# Nanobody substitutions against a Guillardia theta PDZ domain-containing protein

The target is a PDZ domain-containing protein from Guillardia theta.

Target sequence: MNASLASTKQPAGQGKRGGVGIVCCHEDLSGALRVIACVKGSPAERSKKIFPGMALVKIDEEPVEGKSMERIGILMGGTIGSSVRLTLLQPDKHPVSVTLQRAPC

Starting nanobody, numbered sequentially along the chain: QVQLQESGGGLVQAGSSLRLACAATGSISSMKAIGWYRQAPGKQRGMVAIILGGGSTYYADSVKGRFTISRDNAKNTVYLQMNSLKPEDTATYYCHALKLDVDGGRITASHYWGQGTQVTVSS

Folding the sequences together gives this model.
């Protein structure tokens, strides 16, 4: 699974970069980006709005469709304390918008 | 350190069934998620089925109703029962395990992959 790079960890040496603690993967054929888990204590978990089985469809203004896990990781990450707006679909396709503050992960 | 070993792949005709097994050297009950992924030549590796530590399961739409993931904690093994196989199911199937650890207040994700087992479905 290639999802770990998209969700939580900054490479050493990037300084103030943080994330929100979502582990996700691409679904077979469709490529849909599925949430597998939220890292304990992370902004995503603390929000109580992001759960396994949801599909991540936008990060800020960027649709995730067709993007590599590396690109997803770049979009999810950013300066610690900065915000990222996520658009997800529940299993019944109802969209949910969640804004999270990036944290050290 | 966790090691994963897949077995049960092979060449079968369309409409047949196969059961894949993923044996682990570490406890699978401690994993946040264990799942099956597949990759055909020229395609992106994609999730087929996962089972979470709490027992909840999720399937890709492409296999829903045909594949079943299950876990046997006593044998430390995860299975993928694949029914009504189609040529489109031809791929290398990989077992994956996700472990989340807390180390000095820092949370890390560890990803473990098997070597893969080939499933070929002829028409």

All structures and binding outcomes here are computed, not measured.

## CDR2 and CDR3 contacts

If the binder undergoes Y58H+H96L, its complex with the target is predicted to form far less readily. In the starting design, the first baseline, CDR2 residue Y58 rests on target P52 and G53 and hydrogen-bonds to the P52 backbone, while binder H96 has no steady contact. The variant cannot be placed reliably, so neither substitution can be singled out.

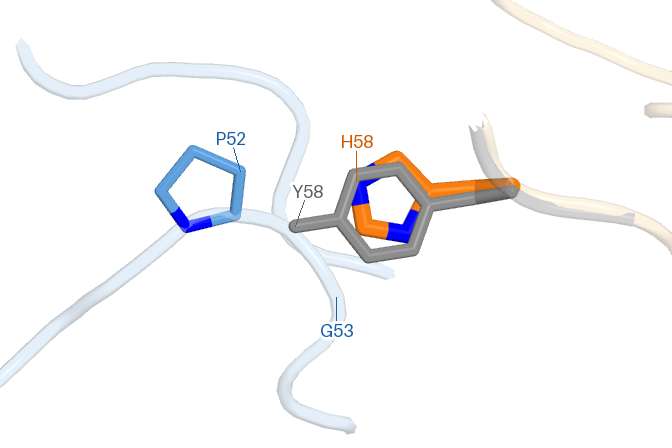
Y58H overlaid on the baseline pose, with the old side chain gray, the new one orange and target P52 and G53 blue. Dashes in these pictures mark polar contacts in a single prediction; only those that persist from model to model count as bonds in the text.

For L98A+I107M, predicted binding deteriorates sharply relative to the baseline. In CDR3, L98 originally touches target V23, and I107 touches target V39. Alanine may give up hydrophobic contact, but the variant's pose is too uncertain to confirm this.

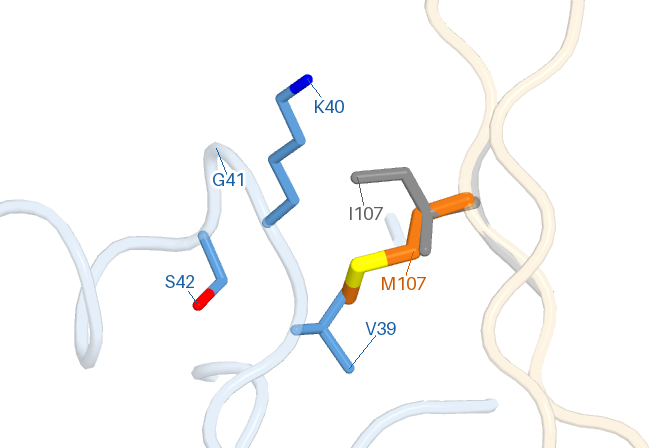
I107M overlaid on the baseline pose, beside target V39 to S42.

Once L98Y+R106G is made, the binder is expected to grip the target far more loosely. Binder R106 only grazes target C105 beforehand, and no dependable pose emerges afterward. Tyrosine might crowd target V23, or glycine might loosen CDR3.

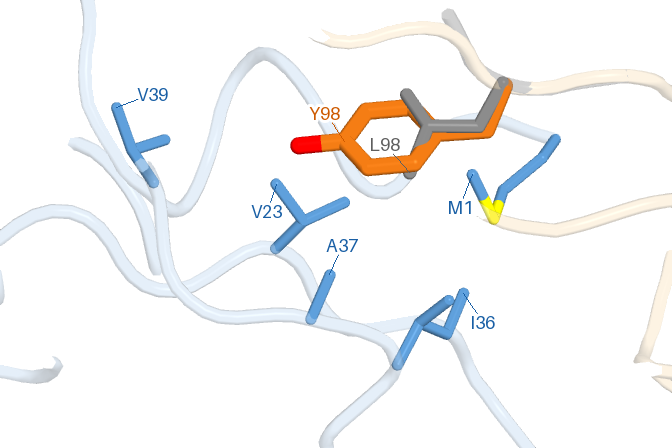
L98Y overlaid on the baseline pose, near target V23, I36 and A37.

Introduced into the binder, Y58W+V102Y improves predicted affinity and becomes the baseline. W58 keeps the packing against target P52 and G53 but gives up the hydrogen bond. In CDR3, where V102 had no lasting contact, Y102 lies against target K40 and bonds to its backbone. This added anchor may explain the gain, though the pair does not separate the two effects.

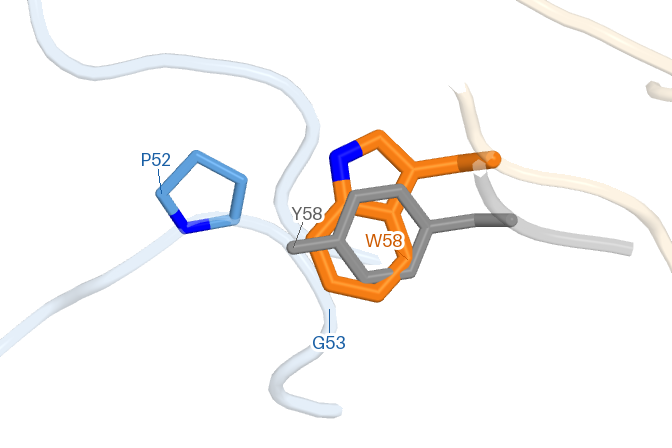
Y58W beside target P52 and G53.

## The surface around target I36 and P52

With A33Y+H111V, the complex is predicted to form much less readily. CDR1 residue A33 just reaches target I36, and CDR3 residue H111 contacts target M1. There may be too little room for tyrosine, but without a reliable pose the cause stays open.

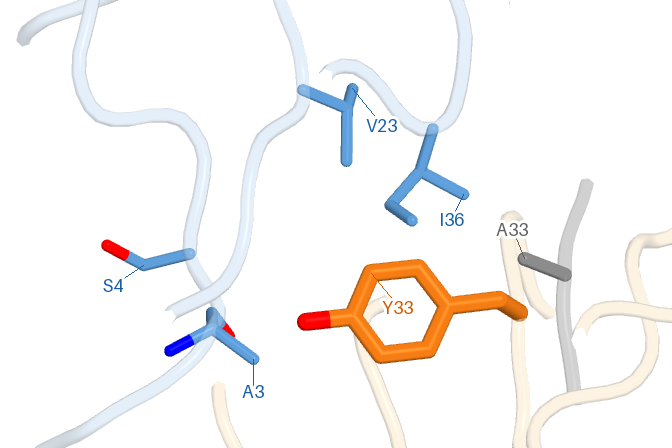
A33Y near target A3, S4, V23 and I36.

For L52R+L98F, modelled binding deteriorates. In CDR2, R52 retains leucine's contact with target P52 and adds a hydrogen bond to the target I36 backbone, while F98 still meets target V23. However, binder W58 moves from target P52 and G53 to E27 and R34, a rearrangement that may cost more than the bond supplies.

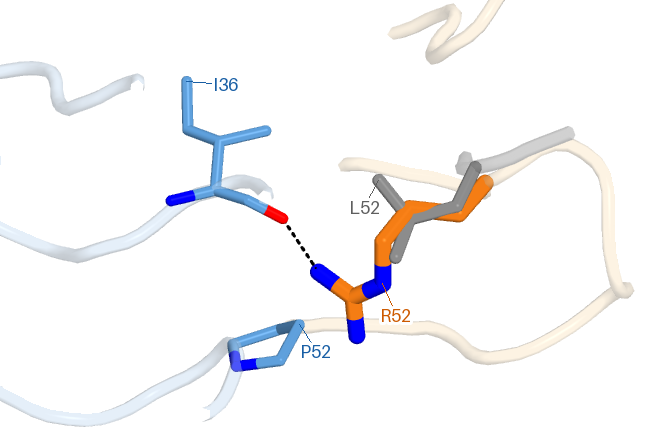
L52R beside target I36 and P52.

Once W58Q+I107Y is made, the binder is predicted to hold the target far more loosely. The baseline has W58 on target P52 and G53 and I107 on target V39, whereas the variant has no trustworthy placement. Losing the broad tryptophan ring is one possible cause.

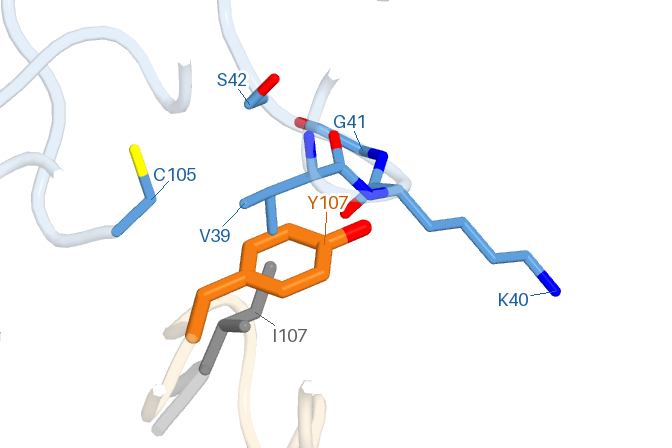
I107Y overlaid on the baseline pose, near target V39 to S42 and C105.

The substitution R106K conserves predicted affinity and is not carried forward. In CDR3, R106 only brushes target Q10, and K106 has no steady partner. Binder H111 loses target M1, apparently at little cost.

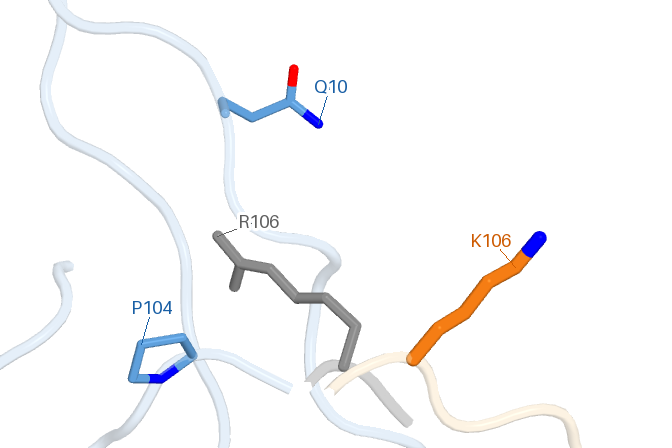
R106K with target Q10 and P104.

If the binder undergoes L52Y, the complex is expected to form less readily. Y52 keeps target P52 and adds both packing and a backbone hydrogen bond at target I36. As in the arginine variant, binder W58 leaves target P52 and G53, suggesting that a large side chain at binder position 52 displaces its CDR2 neighbour.

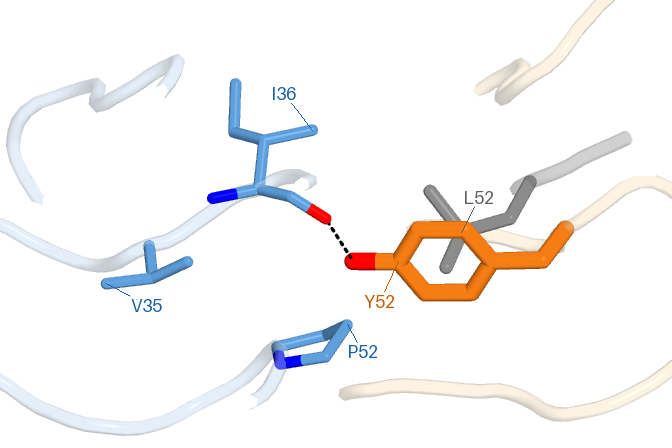
L52Y beside target V35, I36 and P52.

## CDR3 along target V39, and the adjoining loops

For I107F, predicted binding improves, and the variant becomes the baseline. Isoleucine touches only target V39, whereas phenylalanine also covers K40 and G41. The wider ring probably buries more of this target loop. Framework residue R45 also replaces binder H111 against target M1.

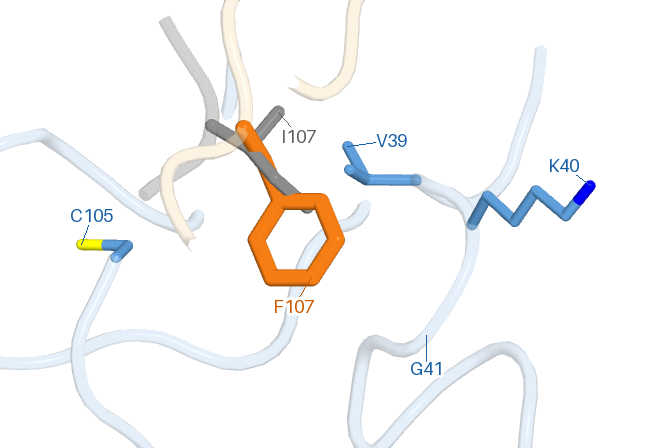
I107F with target V39, K40, G41 and C105.

Once I34M+W58Y+A109P is made, the modelled grip is far looser. Binder W58 now spans target V35, I36, P52 and G53, but Y58 keeps only P52 and G53. Binder position 34 has no steady contact either way, P109 gains a glancing one with target K9, and F107 loses target G41. The smaller ring or a proline constraint on CDR3 could contribute.

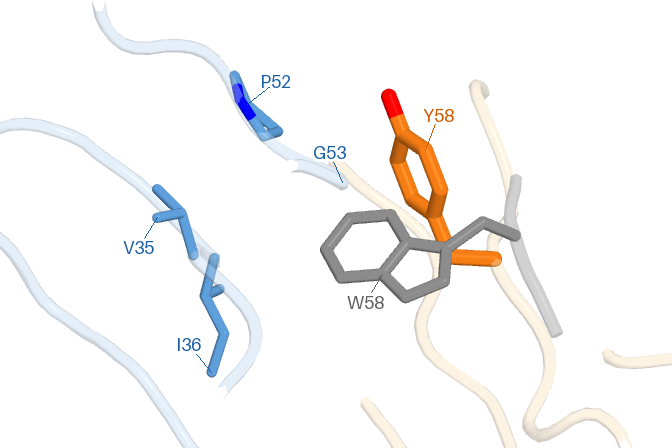
W58Y with target V35, I36, P52 and G53.

Introduced together, L52Q+L100T+F107Q improve predicted affinity and give the next baseline. Q107 trades the ring's packing on target K40 and G41 for hydrogen bonds to the backbone of target G19, G21, A103 and P104, while resting on V39 and C105. Its amide both donates and accepts hydrogen bonds, which plausibly suits exposed backbone. Q52 keeps target P52 and bonds to the I36 backbone, and T100 keeps target V39. Binder K32 gains a salt bridge to target E45, and Y102 reaches target G41. No single substitution can be given the credit.

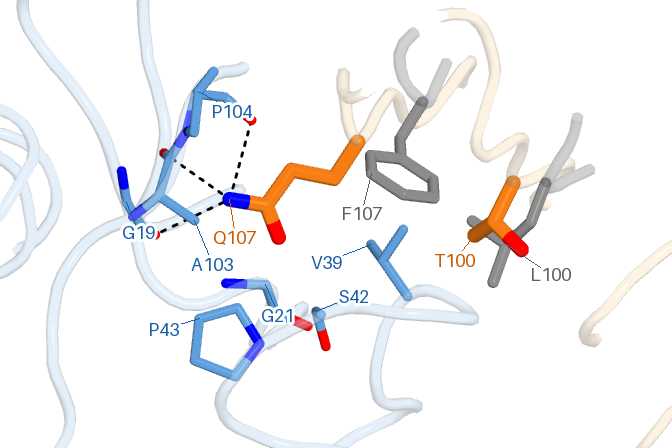
F107Q and L100T with target G19, G21, V39, A103 and P104.

## Packing around target V23, I36 and L5

With K32Y+I50L+L98F, the complex is predicted to form far less readily. In CDR1, Y32 still touches target A37 but lacks the charge to pair with target E45. L50 preserves the contact with target I36, and F98 spreads from target V23 onto I36 and A37. The extra packing apparently fails to offset the losses, which include a hydrogen bond from Q107 to target P104.

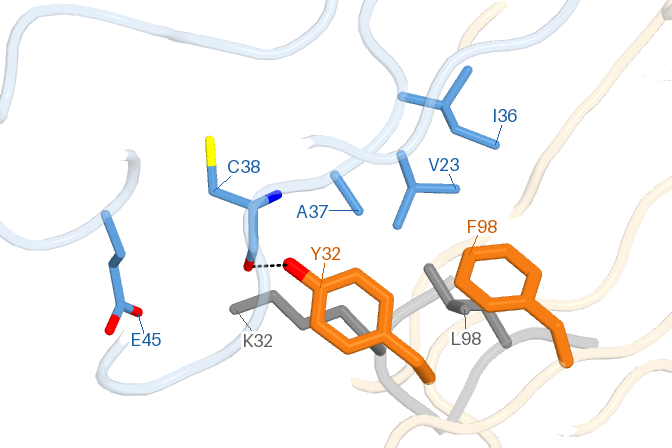
K32Y and L98F with target V23, I36, A37 and E45.

For L98I+A109F, computed binding deteriorates greatly. I98 nearly loses target V23, while CDR3 position 109 exchanges target L5 for V23 and V39. The binder shifts, perhaps to accommodate the ring. Its K32, Q44 and T100 lose their respective links to target E45, H26 and V39.

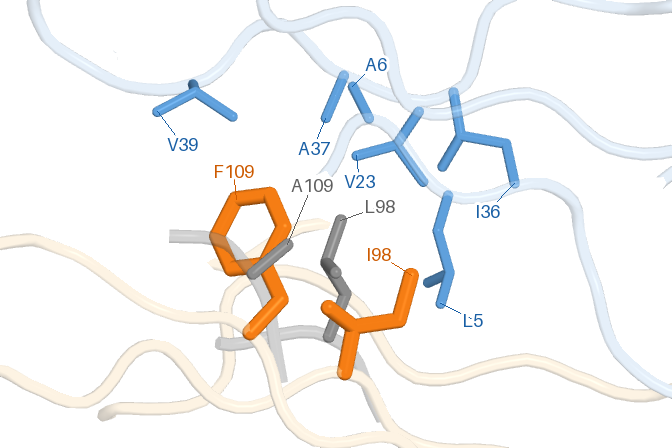
A109F and L98I with target L5, V23 and V39.

Once I50M+T100I is made, the expected grip is much looser. The new side chains keep their predecessors' partners, target I36 and V39, so local contacts do not explain the drop. Elsewhere, binder K32 loses its salt bridge, Y102 loses target G41 and R106 loses target C105, suggesting disturbed loop positions.

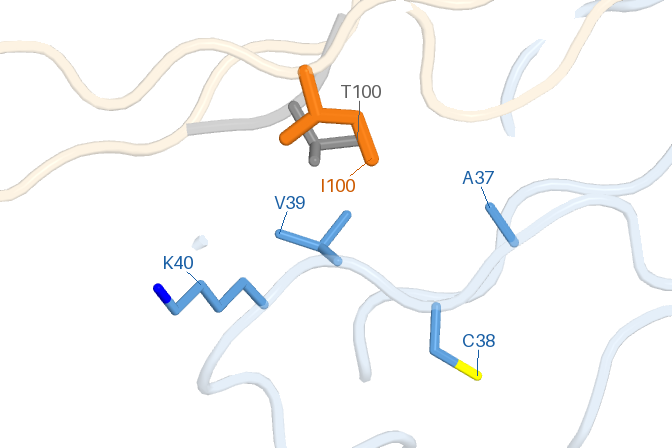
T100I beside target A37 to K40.

Introduced into the binder, A33S+A109G severely compromises predicted affinity. S33, like alanine, only grazes target I36, but G109 loses target L5. Binder Y102 and R106 come off target G41 and C105, and Q107 loses its bond to target G19. Glycine's flexibility may unsettle CDR3, although serine could also contribute.

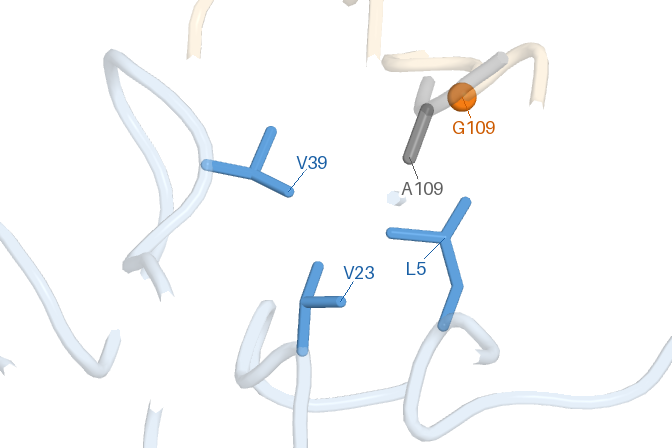
A109G with target L5, V23 and V39.

## The whole interface

The best design carries L52Q+Y58W+L100T+V102Y+I107Q. It is predicted to bind far better than the starting nanobody, with a confidently modelled interface.

Final sequence: QVQLQESGGGLVQAGSSLRLACAATGSISSMKAIGWYRQAPGKQRGMVAIIQGGGSTWYADSVKGRFTISRDNAKNTVYLQMNSLKPEDTATYYCHALKTDYDGGRQTASHYWGQGTQVTVSS

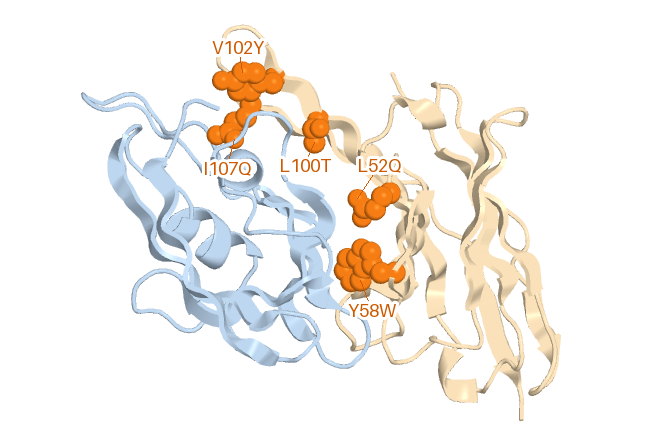
The final complex, with the target pale blue, the binder pale orange and side chains that differ from the start as orange spheres.

The predictions favor a CDR3 that follows target V39 to G41 and engages nearby backbone. That means glutamine at binder position 107, where phenylalanine also beats isoleucine, with tyrosine at 102 and threonine at 100. They also favor leucine at 98 against target V23, alanine at 109 against target L5, and lysine at 32 opposite target E45. In CDR2, they favor isoleucine at 50 on target I36, glutamine at 52 and a broad tryptophan at 58 near target G53. Framework residues, including R38, Q44, M47 and S62, hold target C25 to L29 but are never varied.

The predictions argue against bulky residues at binder position 52, replacing L98 or A109, and changes that break the K32 salt bridge. Most of these preferences come from combined substitutions and remain tentative. An added contact does not reliably improve predicted binding when neighbouring contacts are lost with it.